Shaping a Minibinder for a Nuclear Transport Factor 2 Family Protein

The target is a nuclear transport factor 2 family protein from Sphingobacterium. Every structure and binding outcome here comes from computation, not measurement.

Target sequence: MTTMNYSIAIIQAIHTFVNAADTRNTFVLAAVMHDAYQNIQDGFFEQKGIFIFSKTRYIELIETKRFGGSPRTIKIESIDERGNIAIAKVILESELLHFSSNITLVNENSEWKILYNVPSIRKKS

Starting design: DYPSLEEIIKEFIKRFKKLIKAYKEAKKKGDKKKAEKQFKKILKLLAATLFNILMSEKEEEKKK

Predicted starting complex, target first:
């Protein structure tokens, strides 16, 4: 019982979020992100510490090619859906990086949007 | 586990019906601000749906 009964809308939102960033489609990316989006990660390139990026900042990083643009495979390990809040464990892999992300979504007005992304990122040997 | 074309279209129809209804109701009441907001949501839904259809076609090509 790994993924069979998860909401299609939640699965679509996760795939849209990842694929839009990977193709630098910032219009679609912004459409799937909640306005209060936060990206919370430990480290930013070679800098240590906690970095929190807003929706605007995350999109700017994609637009200026600081983030994104590399294709990633997507594996959704689990979705914990509790009414209008969902928390997904998602594994992403690009050519150079491995991502273990905790993604929080919220449903408002019958729309699932990405609210938080909390990645653990490591280089692939 | 990418959604199929059928699943994408079904979700689109469901959301589109709700947005069109809300748009028509705002227009009937003369609420220009709400009607404009609903129209923009419709445009966003169309763009996201087209994007998802193209991604689904790409995933189907990988299976060949």
């Amino acid at each position: 019982m790994t993924t069979m009964n998860y909401s299609i809308a939640i699965i679509q939102a996760i795939h849209t979020f990842v694929n839009a960033a990977d193709t630098r489609n910032t219009f679609v990316l912004a459409a799937v992100m909640h306005d209060a989006y936060q990206n919370i990660q430990d480290g930013f390139f070679e800098q240590k510490g906690i970095f929190i990026f807003s929706k605007t900042r995350y999109i700017e990083l994609i637009e200026t090619k600081r983030f994104g643009g590399s294709p990633r495979t997507i594996k959704i390990e689990s979705i914990d859906e509790r009414g209008n809040i969902a928390i997904a464990k998602v594994i992403l892999e690009s050519e150079l990086l491995h991502f273990s992300s905790n993604i929080t979504l919220v449903n408002e007005n019958s729309e699932w949007k990405i609210l938080y992304n909390v990645p653990s990122i490591r280089k692939k040997s | 586990d990418y959604p199929s074309l059928e699943e994408i279209i079904k979700e689109f129809i469901k959301r589109f019906k709700k947005l069109i209804k809300a748009y028509k109701e705002a227009k009937k009441k003369g609420d220009k601000k709400k009607a404009e907001k609903q129209f923009k949501k419709i445009l966003k839904l169309l763009a996201a749906t087209l994007f998802n259809i193209l991604m689904s076609e790409k995933e189907e090509e990988k299976k060949k």

The starting design is a 64-residue minibinder with a short opening loop and two helices, and it has no reliably modelled position on the target. Each mutant is compared with the template, the best design so far, which at first is the starting design. Residues belong to the binder unless marked as the target's.

Problem: Is it true that Y2G+A47V would leave binding unaffected?

Solution: No, predicted binding drops. The opening loop loses an aromatic ring and the second helix gains a branched side chain. Neither design settles on the target, so contacts cannot explain the drop. The template stays.

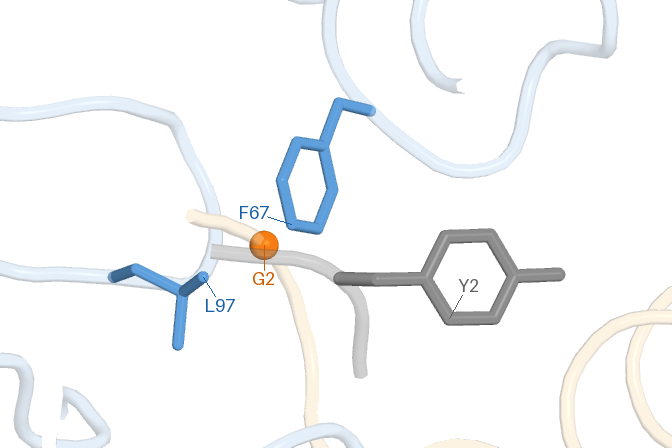
Y2G near target F67 and L97, with the old binder laid onto the new pose; in close-ups the old side chain is gray, the new one orange and target residues blue. Each close-up shows one of several predicted models, with close polar atoms joined by dashes; the description keeps to bonds found in a majority of the models.

Problem: Does R15Q, in the first helix, reduce the binder's hold?

Solution: No, the predicted hold is about the same. Where the arginine had no dependable placement, the glutamine makes a hydrogen bond to the backbone of target S110. That brings no clear advantage, and the replacement is set aside.

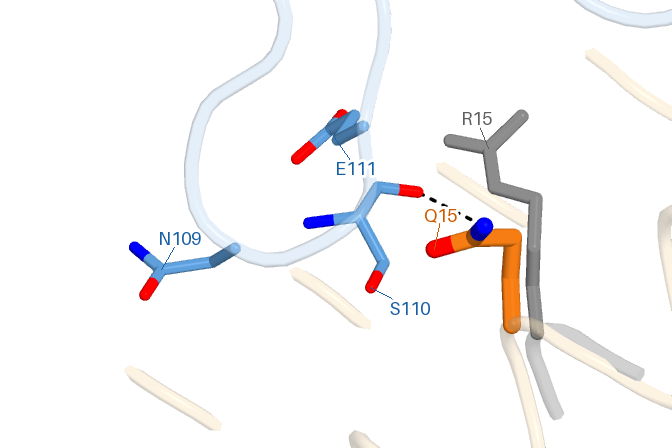
R15Q with target N109, S110 and E111.

Problem: If A48V were made, would binding suffer?

Solution: No, predicted binding improves. The previously unsettled binder now has a pose, with V48 in the second helix brushing target T16, V28 and A31. A slightly larger nonpolar side chain may help seat the helix on this largely nonpolar patch. This mutant becomes the template.

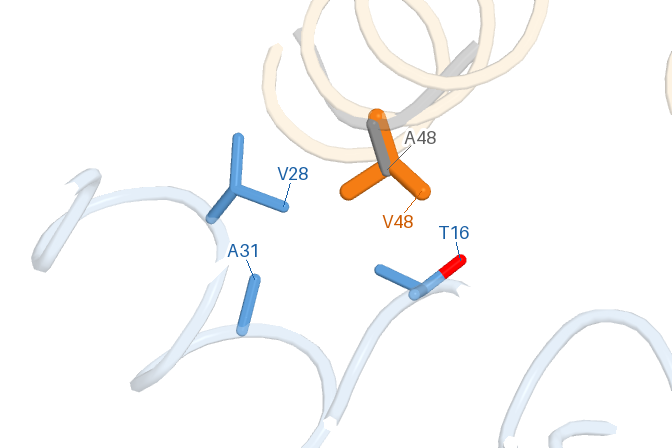
A48V with target T16, V28 and A31.

Problem: How does K34T look for binding?

Solution: Unremarkable, with predicted binding essentially unchanged. Neither lysine nor threonine at this second-helix position keeps in contact with the target, which probably explains the indifference. K34 stays.

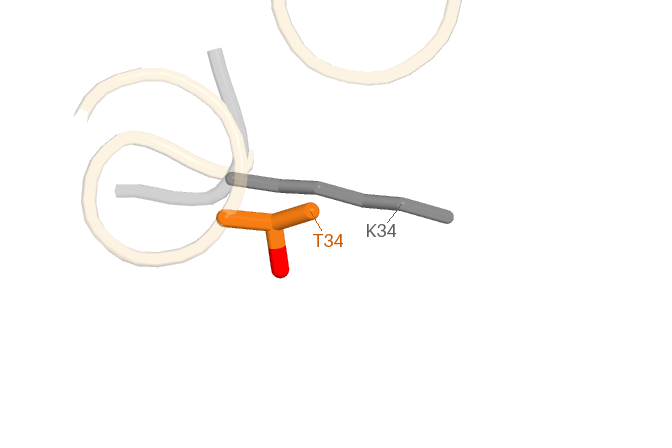
K34T, with no target residue close enough to draw.

Problem: If D1Q+K41R went in, would the complex be more or less stable?

Solution: More stable, by prediction. Q1 grazes target I11 and H15, as the aspartate did. In the second helix, R41 keeps the lysine's light touch on target N109 and also reaches target E111. Arginine's long, positive side chain suits that acidic neighbor, but either replacement could be responsible. Both enter the template.

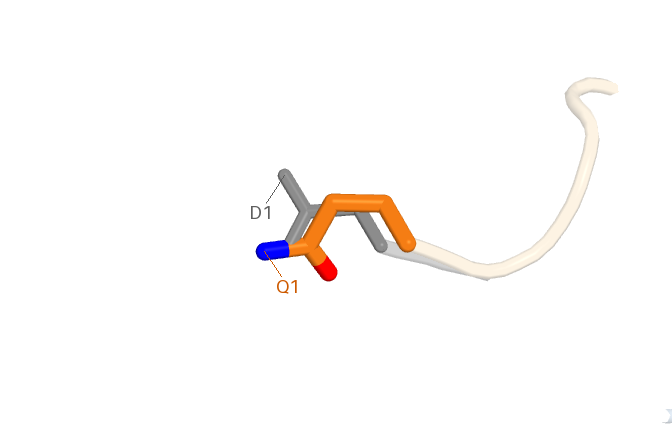
D1Q, with no target residue close enough to draw.

Problem: Would Y2F tighten or loosen the grip?

Solution: Neither, the prediction suggests. Both rings rest against target H15, so the tyrosine's hydroxyl seems dispensable. The template keeps Y2.

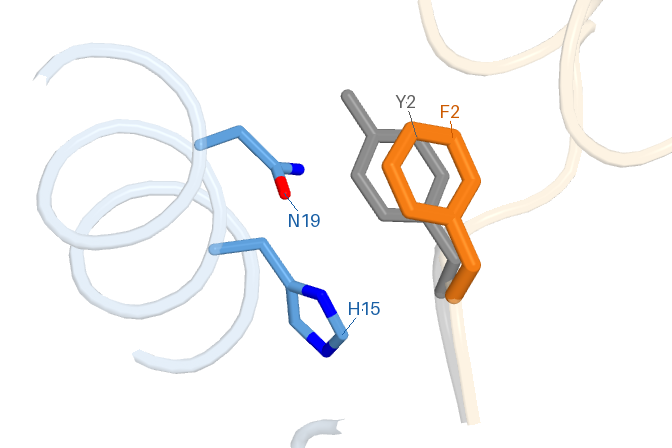
Y2F with target H15 and N19.

Problem: Would I8V+R15Q+A47L+F51Y leave binding unaffected?

Solution: No, predicted binding falls sharply, and the pose is no longer reliable. In the template, I8 grazes target Q12, while R15 engages target N109 and S110 and forms a salt bridge with target E111. A47 lies against target F27, and F51 nestles among target T16, N19, A20, N25 and V28. Extra bulk at 47 or 51 may crowd a close fit, though no single replacement can be blamed. None is kept.

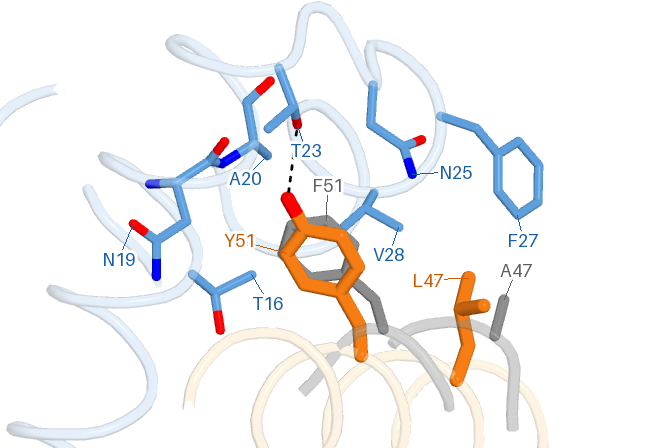
F51Y and A47L with target T16, N19, A20, F27 and V28.

Problem: Does Q1N+F51H reduce the binder's hold?

Solution: Yes, the predicted hold is reduced. N1 makes the same light contacts as Q1. The smaller, more polar ring of H51 keeps target N19, A20 and V28 but loses target T16 and N25, making it the likelier cause. A new hydrogen bond from the backbone of E7 to target Q12 does not compensate, and the template stands.

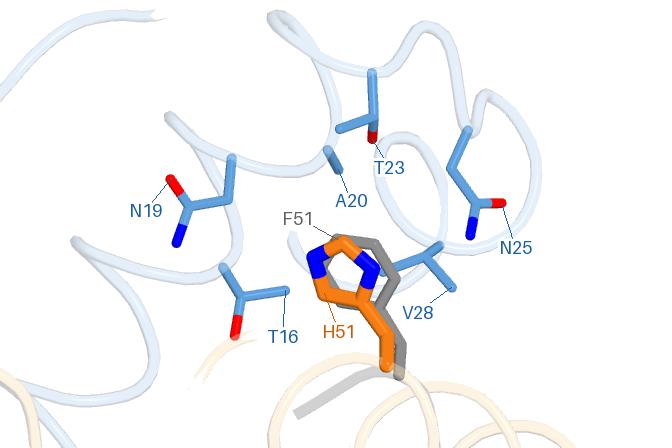
F51H with target T16, N19, A20, N25 and V28.

Problem: If Y2F+E11L were made, would binding suffer?

Solution: No, binding is predicted to improve. F2 still leans on target H15, and since Y2F alone made little difference to this template, the gain points to E11L. In the first helix, the glutamate met only target A9, whereas leucine also covers target Q12. A nonpolar side chain probably suits this helical surface better than a charge. Both replacements are carried forward.

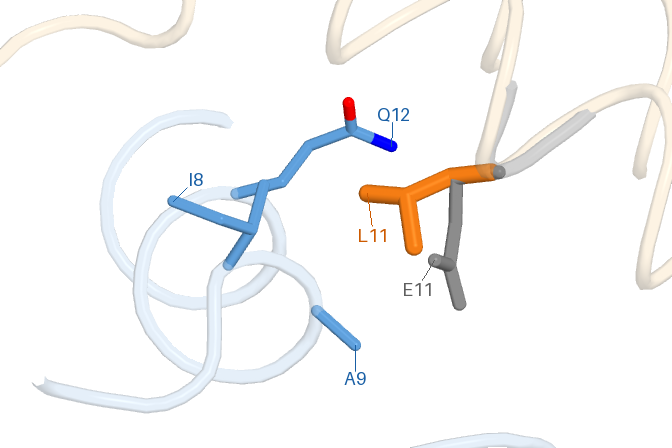
E11L with target I8, A9 and Q12.

Problem: How does Q1K+R41G look for binding?

Solution: Poor; predicted binding deteriorates. In the current template, Q1 lies against target I76 and hydrogen-bonds to its backbone, but lysine only skims target I11 and H15. G41 gives up the arginine's contact with target N109, and glycine also tends to destabilize helices. Either loss could matter, and neither replacement is kept.

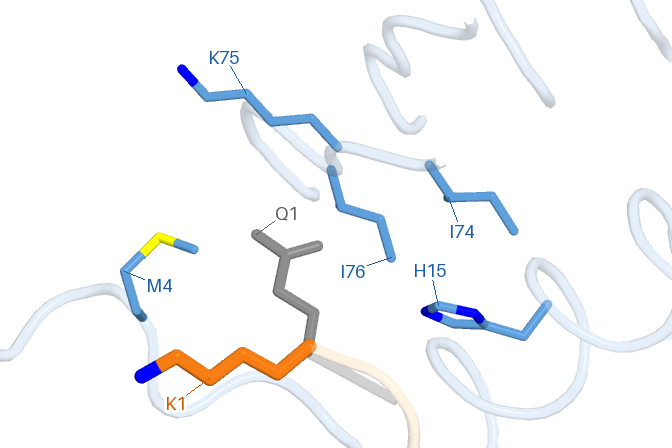
Q1K with target H15, K75 and I76.

Problem: With L11F+K44I, would the complex be more or less stable?

Solution: Less stable, in the prediction. F11 meets target A9 and Q12 just as leucine does. In the second helix, K44 presses against target A31, while the shorter isoleucine only brushes target F27 and A31. Looser packing there or an awkward ring at 11 might be responsible. The template is unchanged.

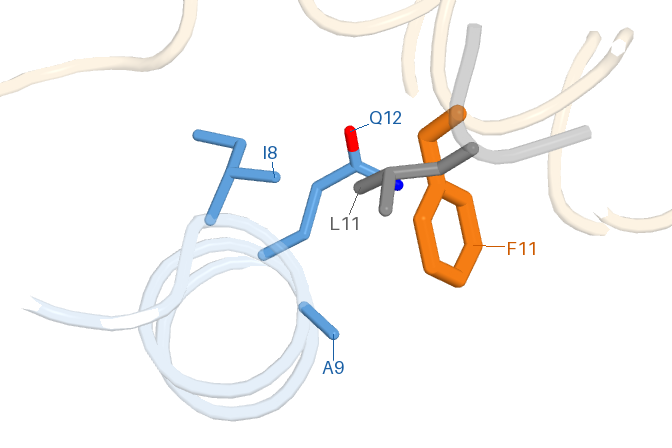
L11F with target I8, A9 and Q12.

Problem: Would E7L+F51Q tighten or loosen the grip?

Solution: Loosen it greatly, by prediction, leaving no dependable pose. In the template, E7 in the first helix rests on target I8, and F51 fills the patch around target A20 and V28. Trading that broad ring for a flexible polar amide is the likelier cause, although E7L is not tested alone. Both are discarded.

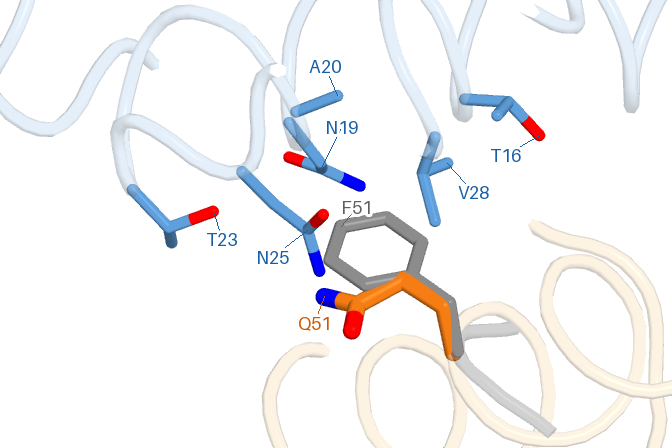
F51Q, laid onto the template's pose, with target T16, N19, A20, N25 and V28.

Problem: Is it true that L11Y+N52Q would leave binding unaffected?

Solution: No, predicted binding drops steeply. Y11 keeps target A9 but loses target Q12. In the second helix, Q52 preserves the asparagine's contact with target Q12 and its hydrogen bond to target T16. A bulky ring at 11 or the extra length at 52 may strain the fit, but the contacts hardly explain so large a drop. The template stays.

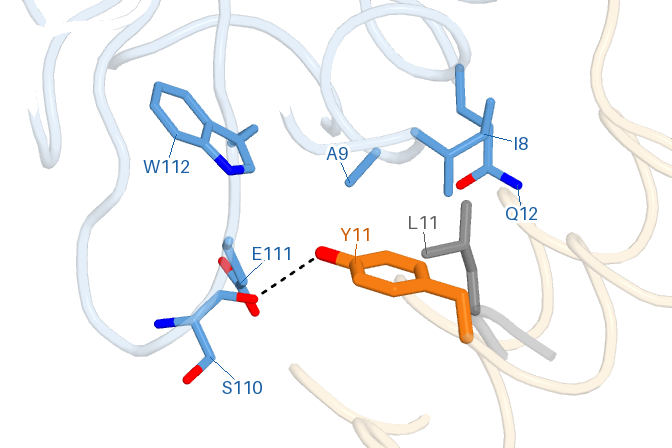
L11Y with target I8, A9 and Q12.

Problem: Does Q1M reduce the binder's hold?

Solution: No, the modelled hold barely changes. Methionine gives up the hydrogen bond to the backbone of target I76 but lies against both target I11 and I76. Nonpolar packing apparently offsets the lost bond. Q1 is retained.

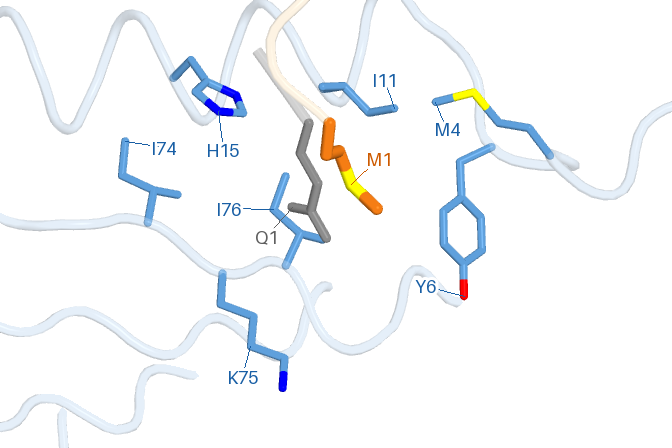
Q1M with target I11, H15 and I76.

Problem: If R15Q+F51I were made, would binding suffer?

Solution: Yes, predicted binding suffers badly. Q15 still grazes target S110 but no longer target E111, and I51 keeps only target V28 from the phenylalanine's patch. The binder also shifts: P3 leaves target Q12 and H15 for target I8, and M55 meets target H15. Since R15Q alone was neutral in the starting design, suspicion falls on isoleucine, which is nonpolar but lacks the ring's reach. Neither is kept.

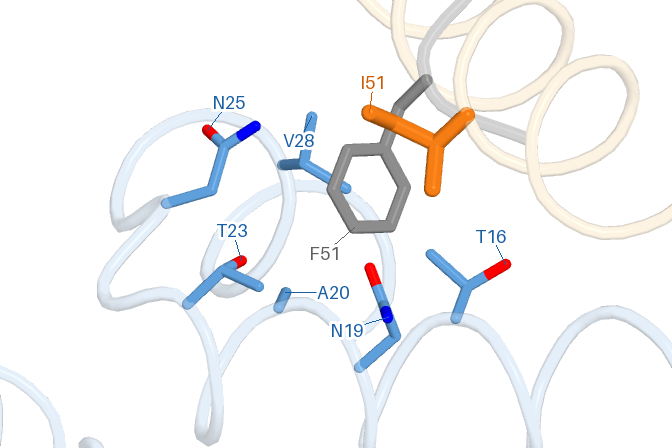
F51I with target T16, N19, A20, N25 and V28.

Problem: How does E7Q+R15Q+S56L+K58R look for binding?

Solution: Promising: predicted binding improves. Q7 rests on target I8 as the glutamate did, now without a charge. Q15 keeps the arginine's light contacts with target S110 and E111 and adds target N109. In the second helix, position 56 stays clear of the target, while R58 newly grazes target T23. These small shifts do not reveal which replacement helps, and all enter the template.

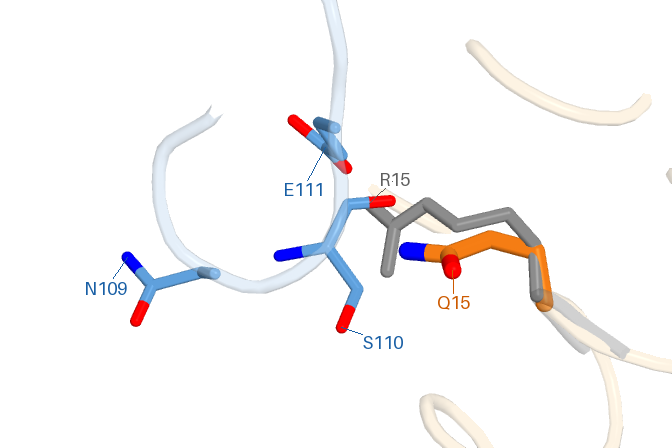
R15Q with target N109, S110 and E111.

Problem: If Q7E+L11E went in, would the complex be more or less stable?

Solution: Less stable, as modelled. E7 still meets target I8, but where L11 spans target I8, A9 and Q12, glutamate reaches only target A9. Q15 gains a hydrogen bond to the backbone of target S110, without making up the difference. The result fits the earlier preference for leucine, though the charge at 7 may contribute. The template stands.

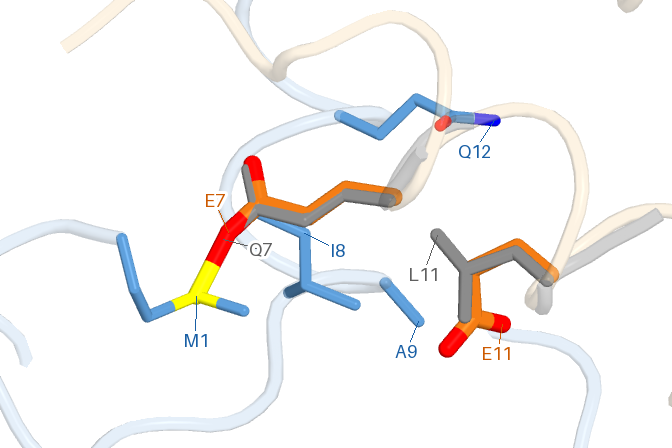
L11E and Q7E with target I8, A9 and Q12.

Problem: Would Q1K+K40I+R41K+M55E tighten or loosen the grip?

Solution: Loosen it considerably, the prediction says. K1 again loses target I76. K41 retains a positive charge, yet loses the arginine's hydrogen bond to the backbone of target N109 and its salt bridge with target E111. Position 40 makes no lasting contact either way, and E55 meets target N19 as methionine did, but brings a charge there. The losses at 1 and 41 are plausible causes, though neither is isolated. Nothing is carried forward.

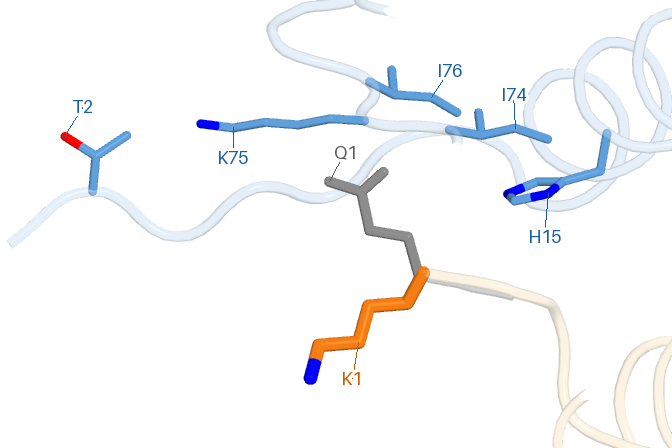
Q1K with target H15, K75 and I76.

The best design overall carries D1Q+Y2F+E7Q+E11L+R15Q+K41R+A48V+S56L+K58R. Its predicted binding is far better than the starting design's, and its interface is modelled with confidence.

Final design: QFPSLEQIIKLFIKQFKKLIKAYKEAKKKGDKKKAEKQFKRILKLLAVTLFNILMLEREEEKKK

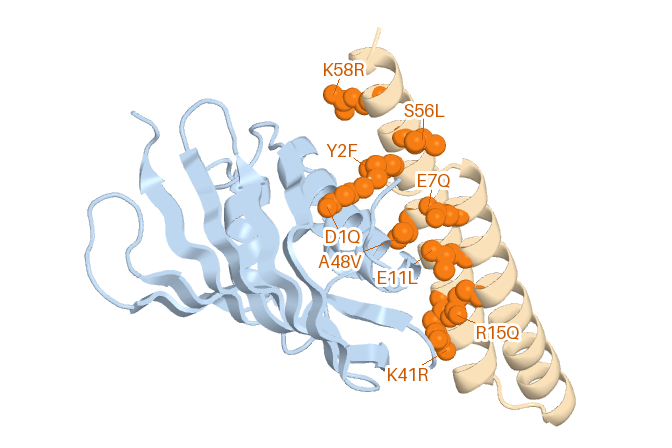
The final complex, with the target pale blue, the binder pale orange and side chains that differ from the start as orange spheres.

The predictions favor a binder that covers this target's helical face with closely fitting side chains. In the second helix, they favor phenylalanine at 51 against target T16, N19, A20, N25 and V28, and valine over alanine at 48. Around these, A47 and K44 meet target F27, N52 hydrogen-bonds to target T16, and M55 meets target N19. In the first helix, they favor leucine at 11 across target I8, A9 and Q12, with Q7 beside it on target I8.

At the edges, the favored design has arginine at 41 reaching target N109 and E111, and K18 hydrogen-bonding to target S110. The opening loop lays P3 against target I8, I11 and Q12, and accepts glutamine or methionine at 1 against target I76 and either tyrosine or phenylalanine at 2 against target H15.

The predictions discourage replacing F51, putting a ring or an acidic side chain at 11, placing lysine at 1, and giving up R41. These warnings rest mostly on mutants with several replacements, so they are recurring patterns rather than isolated effects.